# Side-chain edits in a minibinder against a bacterial acyl dehydratase

The target is a bacterial acyl dehydratase.

Target sequence: MGAKQIYFEDVNVGDEVPSMVKNPTRAQLFMYSAITWNVHRIHYDRDYAKLEEHPDVLVHGPLQGAFLGQYMTDWIGPEGTLKKIVWSNRERSFADEPYIMKGRIKDKRSEKGVNMVDCEIWGENKDGEHLALGSATVVLPSRGK

Starting binder sequence: NDDWEELLKAMARAQELHIALMAALADNDDDDDDDDDEYELDSESDDEDGFEVLVELAETTDRIAELFERLQ

All structures and effects on binding described here come from computational prediction rather than laboratory measurement.

## Trial 1. Binder positions 11 and 40

Leucine goes in place of Met11, in the first helix, and valine in place of Glu40, in the strand. The starting design, the initial template, has no reliable pose from which to read contacts. Next to it, the variant is predicted to bind better, and it becomes the template. Leu11 rests against target Met31 and Ile35, and Val40 against target Val86. Either or both may help by matching nonpolar surfaces.

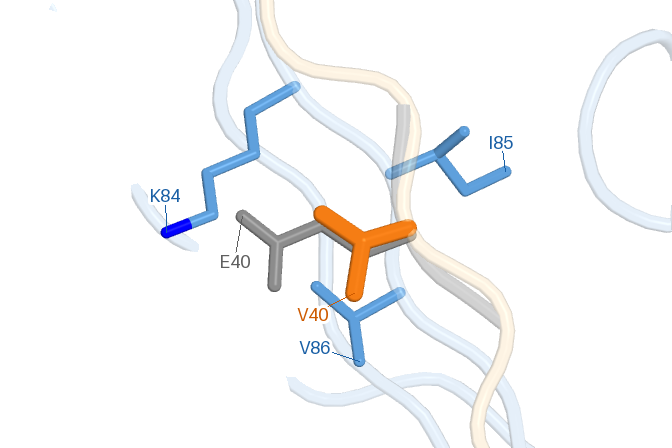
Valine in place of Glu40 near target Lys84, Ile85 and Val86, with the old side chain gray, the new one orange and target residues blue. Each close-up shows one of several predicted models, with close polar atoms joined by dashes; the description keeps to bonds found in a majority of the models.

## Trial 2. Binder positions 32 and 34

The loop receives glutamate in place of Asp32 and valine in place of Asp34, neither of which has a lasting target contact. Predicted affinity is maintained, and the template stays. The new residues find no steady partner either, which probably explains the indifference.

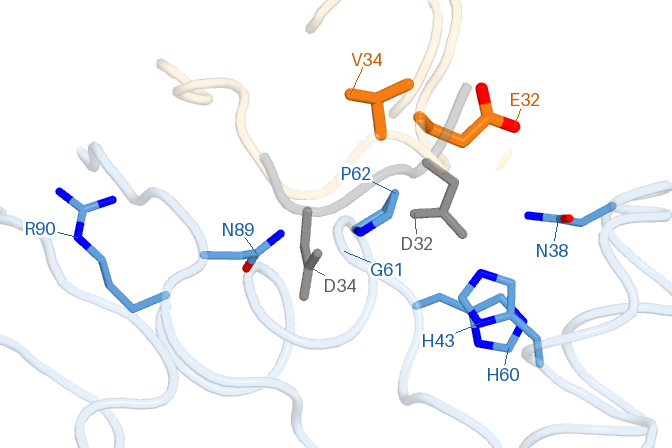
Glutamate in place of Asp32 and valine in place of Asp34, with target His43, His60, Asn89 and Arg90.

## Trial 3. Binder positions 11 and 59

Glutamate in place of Leu11 accompanies glutamine in place of Glu59, in the second helix. Leu11 lies against target Met31 and Ile35, while Glu59 grazes target Gln70. The variant loses predicted affinity and is set aside. No dependable pose remains. A charge on a nonpolar patch is the likelier cause, although the edits are not separated.

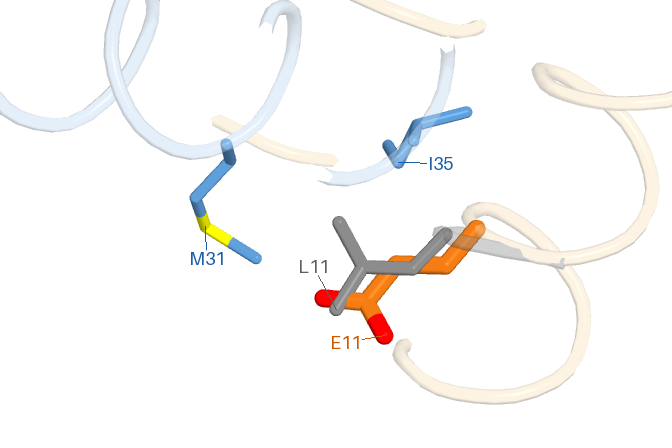
Glutamate in place of Leu11, with target Met31 and Ile35.

## Trial 4. Binder positions 15 and 41

This trial puts methionine in place of Gln15 and proline in place of Leu41. Gln15 touches target Ile35 and hydrogen-bonds to its backbone, and Leu41 meets target Ile85 through both packing and backbone pairing. The edits are computed to be strongly destabilizing for binding and are dropped. The pose becomes uncertain. Methionine cannot reproduce the glutamine's hydrogen bond, and proline lacks the amide hydrogen used in strand pairing, so both could contribute.

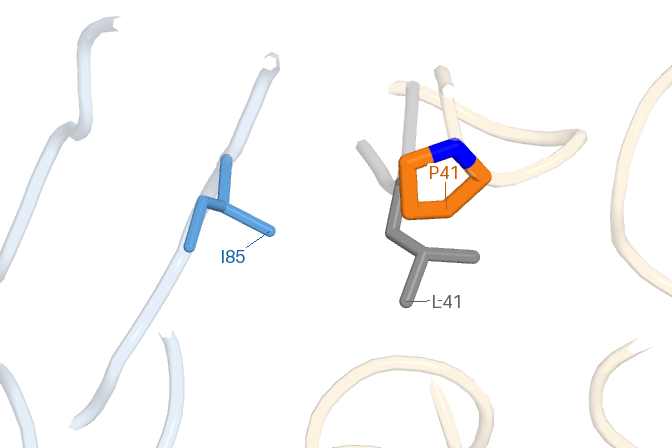
Proline in place of Leu41, with target Ile85.

## Trial 5. Binder positions 38 and 41

Proline is tried in place of Glu38, a loop residue lying on target Val86, with alanine in place of Leu41, the partner of target Ile85. Compared with the template, the variant is predicted to bind worse and is not kept. It has no convincing pose. Alanine removes nonpolar bulk and favors strands less, while proline may constrain the approach to the strand.

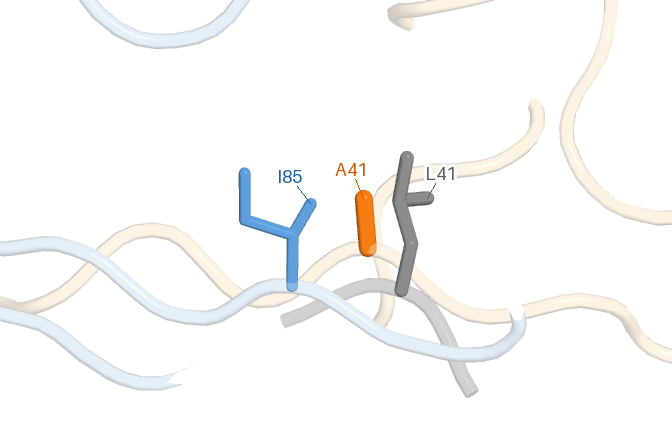
Alanine in place of Leu41, with target Ile85.

## Trial 6. Binder positions 39 and 42

The strand takes glutamate in place of Tyr39 and histidine in place of Asp42. Tyr39 packs against target Trp87 and pairs with its backbone, and Asp42 forms a salt bridge with target Lys84. Modelled affinity worsens, so the template stands. The binder can no longer be placed with confidence, perhaps because a charge now faces the tryptophan, or because the lysine loses its acidic partner.

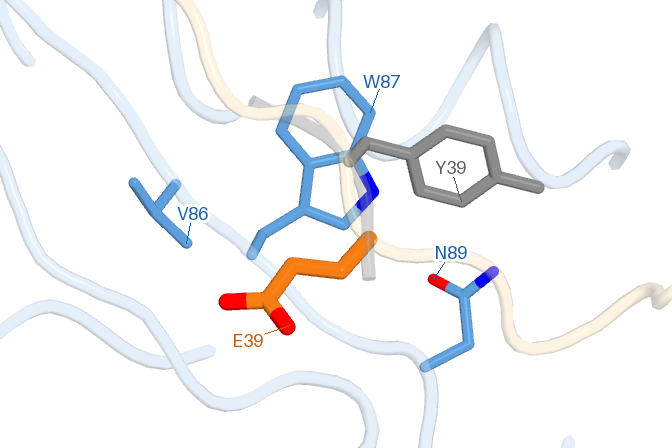
Glutamate in place of Tyr39, with target Val86, Trp87 and Asn89.

## Trial 7. Binder position 51

The single edit is valine in place of Phe51, which reaches from the second helix to target Leu82, Lys83, Lys84 and Ile85. The variant gains predicted affinity and becomes the template. Val51 touches only target Leu82, but binder Leu41 and Leu54 now reach target Trp87. The smaller side chain plausibly lets its neighbors settle closer. This appears to outweigh losing the Asp42 salt bridge and a hydrogen bond from the backbone of binder Thr61 to target Gln28.

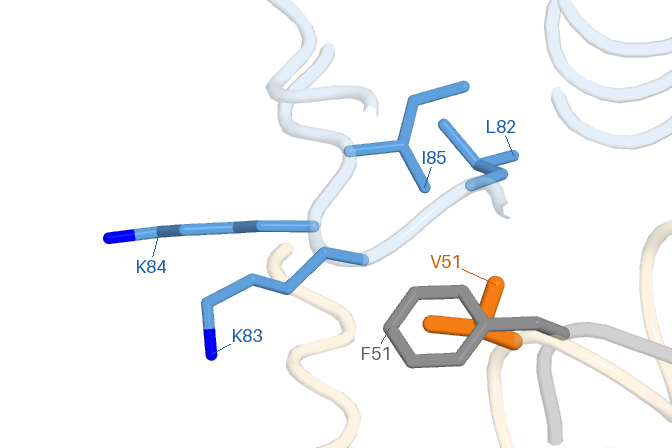
Valine in place of Phe51, with target Leu82, Lys83, Lys84 and Ile85.

## Trial 8. Binder positions 43 and 54

Alanine goes in place of Ser43, and phenylalanine in place of Leu54. Ser43, just past the strand, hydrogen-bonds to the backbone of target Lys83 through both its backbone and its hydroxyl. Leu54, in the second helix, sits among target Gly65, Ala66, Ile85 and Trp87. The pair is predicted to destabilize binding and is discarded. No trustworthy pose emerges, which could reflect the missing hydroxyl or crowding by the ring.

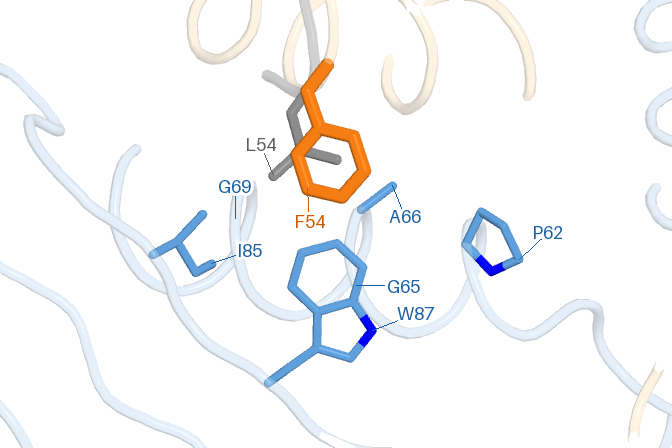
Phenylalanine in place of Leu54, with target Gly65, Ala66, Ile85 and Trp87.

## Trial 9. Binder positions 35 and 54

Leucine in place of Asp35, a loop residue that brushes target Asn89, is combined with valine in place of the enclosed Leu54. The variant is expected to bind about as well as the template, which is retained. Val54 keeps only target Ala66. Leu35 spreads over target Asn89, Arg90 and Glu91, and binder Asp32 and Asp36 gain hydrogen bonds to target His43 and Ser88, respectively. Gains in the loop may offset losses at the helix.

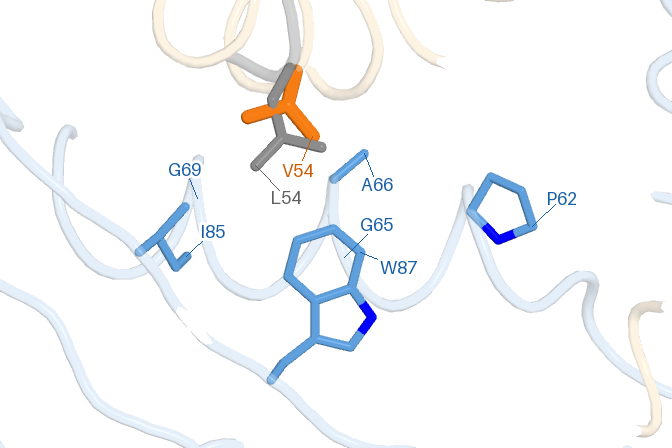
Valine in place of Leu54, with target Gly65, Ala66, Ile85 and Trp87.

## Trial 10. Binder positions 38 and 39

The edits are isoleucine in place of Glu38 and glutamine in place of Tyr39, residues that contact target Val86 and Trp87, respectively. Predicted affinity improves, and both are carried forward. Ile38 lightly touches target Val86, Trp87 and Ser88, while Gln39 preserves the tyrosine's backbone pairing and packing. An aromatic ring thus seems unnecessary, but the contacts do not clearly explain the gain.

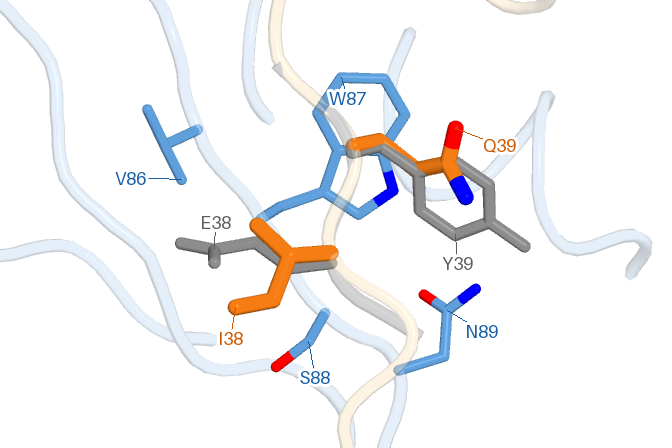
Isoleucine in place of Glu38 and glutamine in place of Tyr39, with target Val86, Trp87, Ser88 and Asn89.

## Trial 11. Binder position 25

Isoleucine goes in place of Leu25, which leans from the first helix onto target Trp87. The variant loses modelled affinity, and leucine stays. Ile25 touches the same tryptophan, so the contacts offer no explanation. Branching at the beta carbon may suit the helix less well.

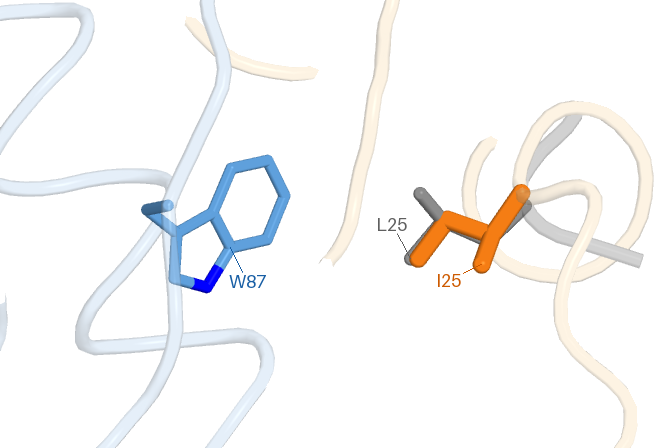
Isoleucine in place of Leu25, with target Trp87.

## Trial 12. Binder position 39

Valine is tried in place of Gln39, the strand partner of target Trp87. The edit is predicted to be destabilizing for binding and is not adopted. Val39 retains both pairing and packing, but binder Leu25 loses touch with the tryptophan. A short, branched side chain may fill this space less well than glutamine or tyrosine.

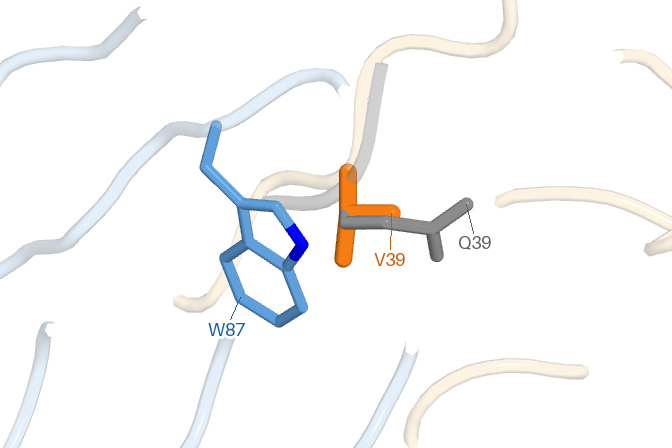
Valine in place of Gln39, with target Trp87.

## Trial 13. Binder positions 21 and 62

Isoleucine in place of Leu21 accompanies glutamate in place of Asp62. Leu21, in the first helix, skims target Pro62. Binder Asp62, in the second, forms a salt bridge with target Lys22 and a hydrogen bond with target Gln70. Next to the template, the variant is predicted to bind far worse and is rejected. Glu62 keeps both interactions, Ile21 has no steady contact, and binder Ala14 now packs against target Ile35. These small shifts do not account for so large a loss.

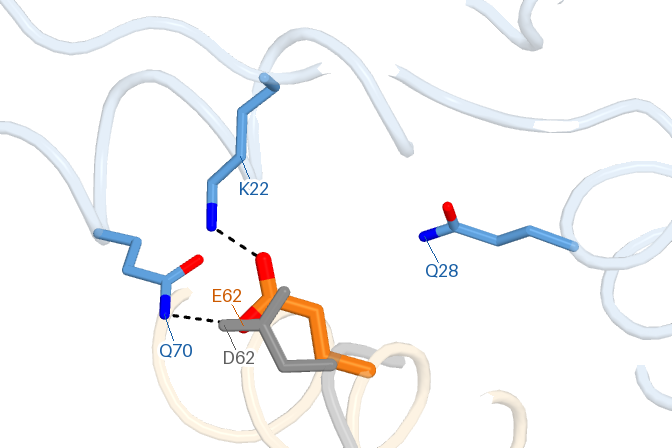
Glutamate in place of Asp62, with target Lys22, Gln28 and Gln70.

## Trial 14. Binder position 54

Phenylalanine in place of Leu54 is now tried alone, in the pocket formed by target Gly65, Ala66, Ile85 and Trp87. Computed affinity worsens sharply, and the template is unchanged. The ring reaches the same residues, but the first helix's contacts shift: binder Ala14 gains target Ile35, binder Gln15 loses it, and binder Met22 leaves target Pro62. The pocket is probably too small for phenylalanine, which could also explain trial 8.

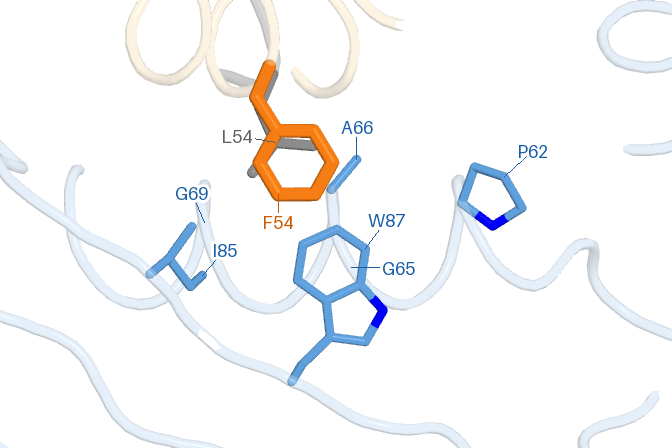
Phenylalanine in place of Leu54, with target Pro62, Gly65, Ala66, Ile85 and Trp87.

## Trial 15. Binder positions 61 and 65

The second helix receives asparagine in place of Thr61 and glycine in place of Ala65, which lie against target Leu63 and Gln28, respectively. The variant gains predicted affinity and becomes the template. Asn61 still contacts Leu63, and its backbone hydrogen-bonds to Gln28, which Gly65 only brushes. Removing the alanine methyl may make room for that bond, though neither edit is isolated.

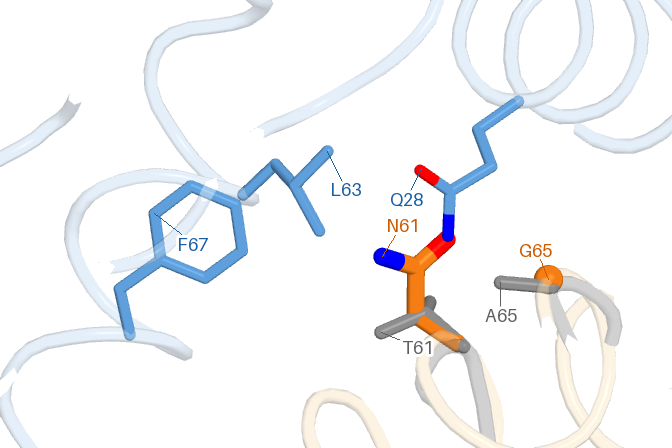
Asparagine in place of Thr61 and glycine in place of Ala65, with target Gln28, Leu63 and Phe67.

## Trial 16. Binder positions 14 and 46

Methionine goes in place of Ala14, which just reaches target Ile35 from the first helix, and alanine in place of Asp46, a loop residue without steady contacts. The pair is predicted to stabilize binding and is carried forward. Met14 packs against target Tyr32 and Ile35, and binder His18 also gains packing on Tyr32, while Ala46 remains uninvolved. Binder Leu25, Leu41 and Leu57 lose packing on target Trp87, Ile85 and Tyr32, respectively. Fuller coverage of the target helix is the likelier source of the gain, but the lost charge may matter too.

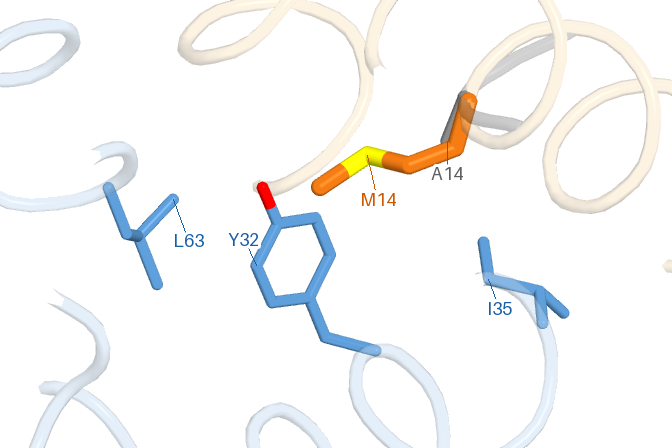
Methionine in place of Ala14, with target Tyr32, Ile35 and Leu63.

## Trial 17. Binder positions 15 and 59

Lysine is tried in place of Gln15, which hydrogen-bonds to the backbone of target Ile35, with arginine in place of Glu59, at the fringe of target Gln70. The variant is expected to bind about as well as the template, which stays. Lys15 keeps the packing on Ile35 but not the bond. Arg59 lies along Gln70, hydrogen-bonds to target Thr73 and forms a salt bridge with target Asp74. The changes may cancel, or each may matter little.

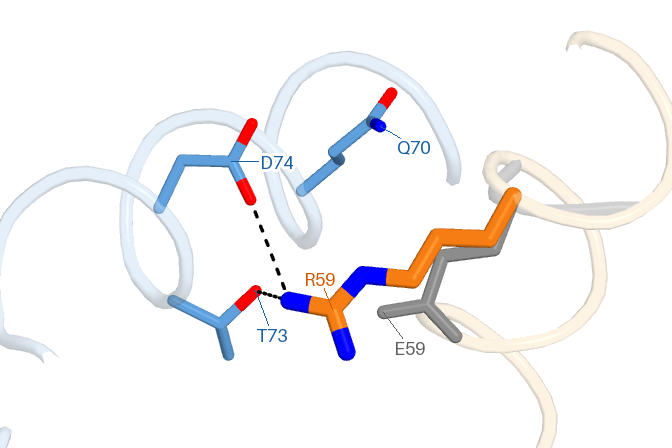
Arginine in place of Glu59, with target Gln70, Thr73 and Asp74.

## Trial 18. Binder positions 43 and 59

Arginine in place of Glu59, beside target Gln70, is paired with alanine in place of Ser43, whose hydroxyl bonds to target Lys83. Predicted affinity is maintained, and neither edit is kept. Ala43 loses that bond but preserves backbone pairing, and Arg59 makes the same contacts as before. Those polar contacts again bring no net gain, perhaps because water competes for them.

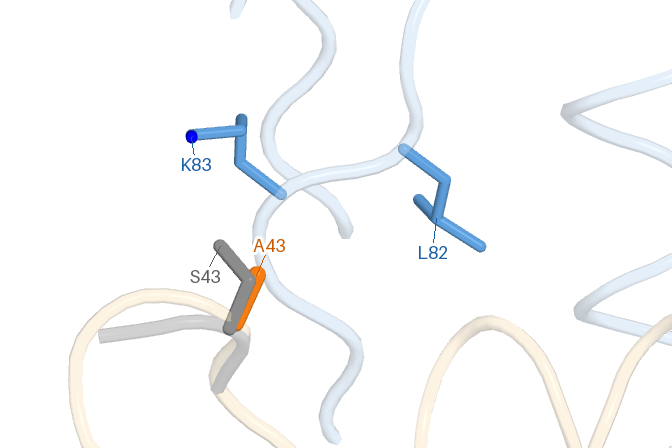
Alanine in place of Ser43, with target Leu82 and Lys83.

## Trial 19. Binder position 33

Glycine goes in place of Asp33, a loop residue with no persistent target contact. The variant keeps its predicted affinity, and the template remains. Gly33 is equally detached, suggesting that this position contributes little.

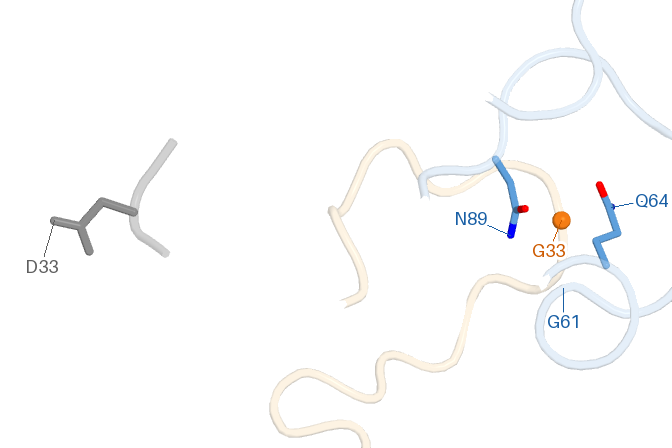
Glycine in place of Asp33, with the old binder laid onto the new pose, near target Gly61, Gln64 and Asn89.

## What the predictions favor

The best design is the template from trial 16, which combines the edits of trials 1, 7, 10, 15 and 16. It has a confidently modelled interface and is predicted to bind far better than the start.

Final binder sequence: NDDWEELLKALARMQELHIALMAALADNDDDDDDDDDIQVLDSESADEDGVEVLVELAETNDRIGELFERLQ

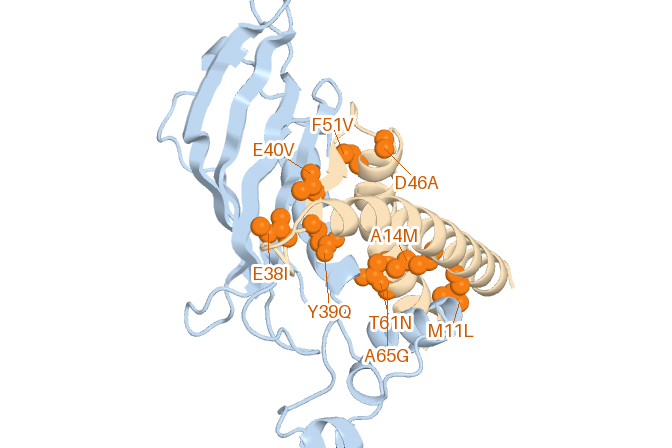
The whole final complex, with the target pale blue, the binder pale orange and side chains that differ from the start as orange spheres.

The predictions favor a binder strand, continuing into a loop, that pairs with the backbone of target Trp87, Ile85 and Lys83 through binder positions 39, 41 and 43. Glutamine at 39 does better than valine. Val40 and Leu41 supply nonpolar packing, while Asp42 and Glu44 meet the charge of target Lys83.

On the first helix, the favored residues are nonpolar Leu11 and Met14, covering target Met31, Tyr32 and Ile35, with Gln15 and His18 adding hydrogen bonds. Leucine is preferred to isoleucine at 25. On the second helix, size matters: valine suits 51 and leucine suits 54, and phenylalanine does worse at both. Asn61 with Gly65 suits the surface at target Gln28, and Asp62 engages target Lys22 and Gln70.

The predictions argue most clearly against aromatic bulk at 51 and 54. On the weaker evidence of paired edits, they also disfavor a charge at 11, proline or alanine at 41, and isoleucine at 21 together with glutamate at 62. Edits at binder positions 32 to 34 and extra polar contacts from 59 bring no net predicted benefit.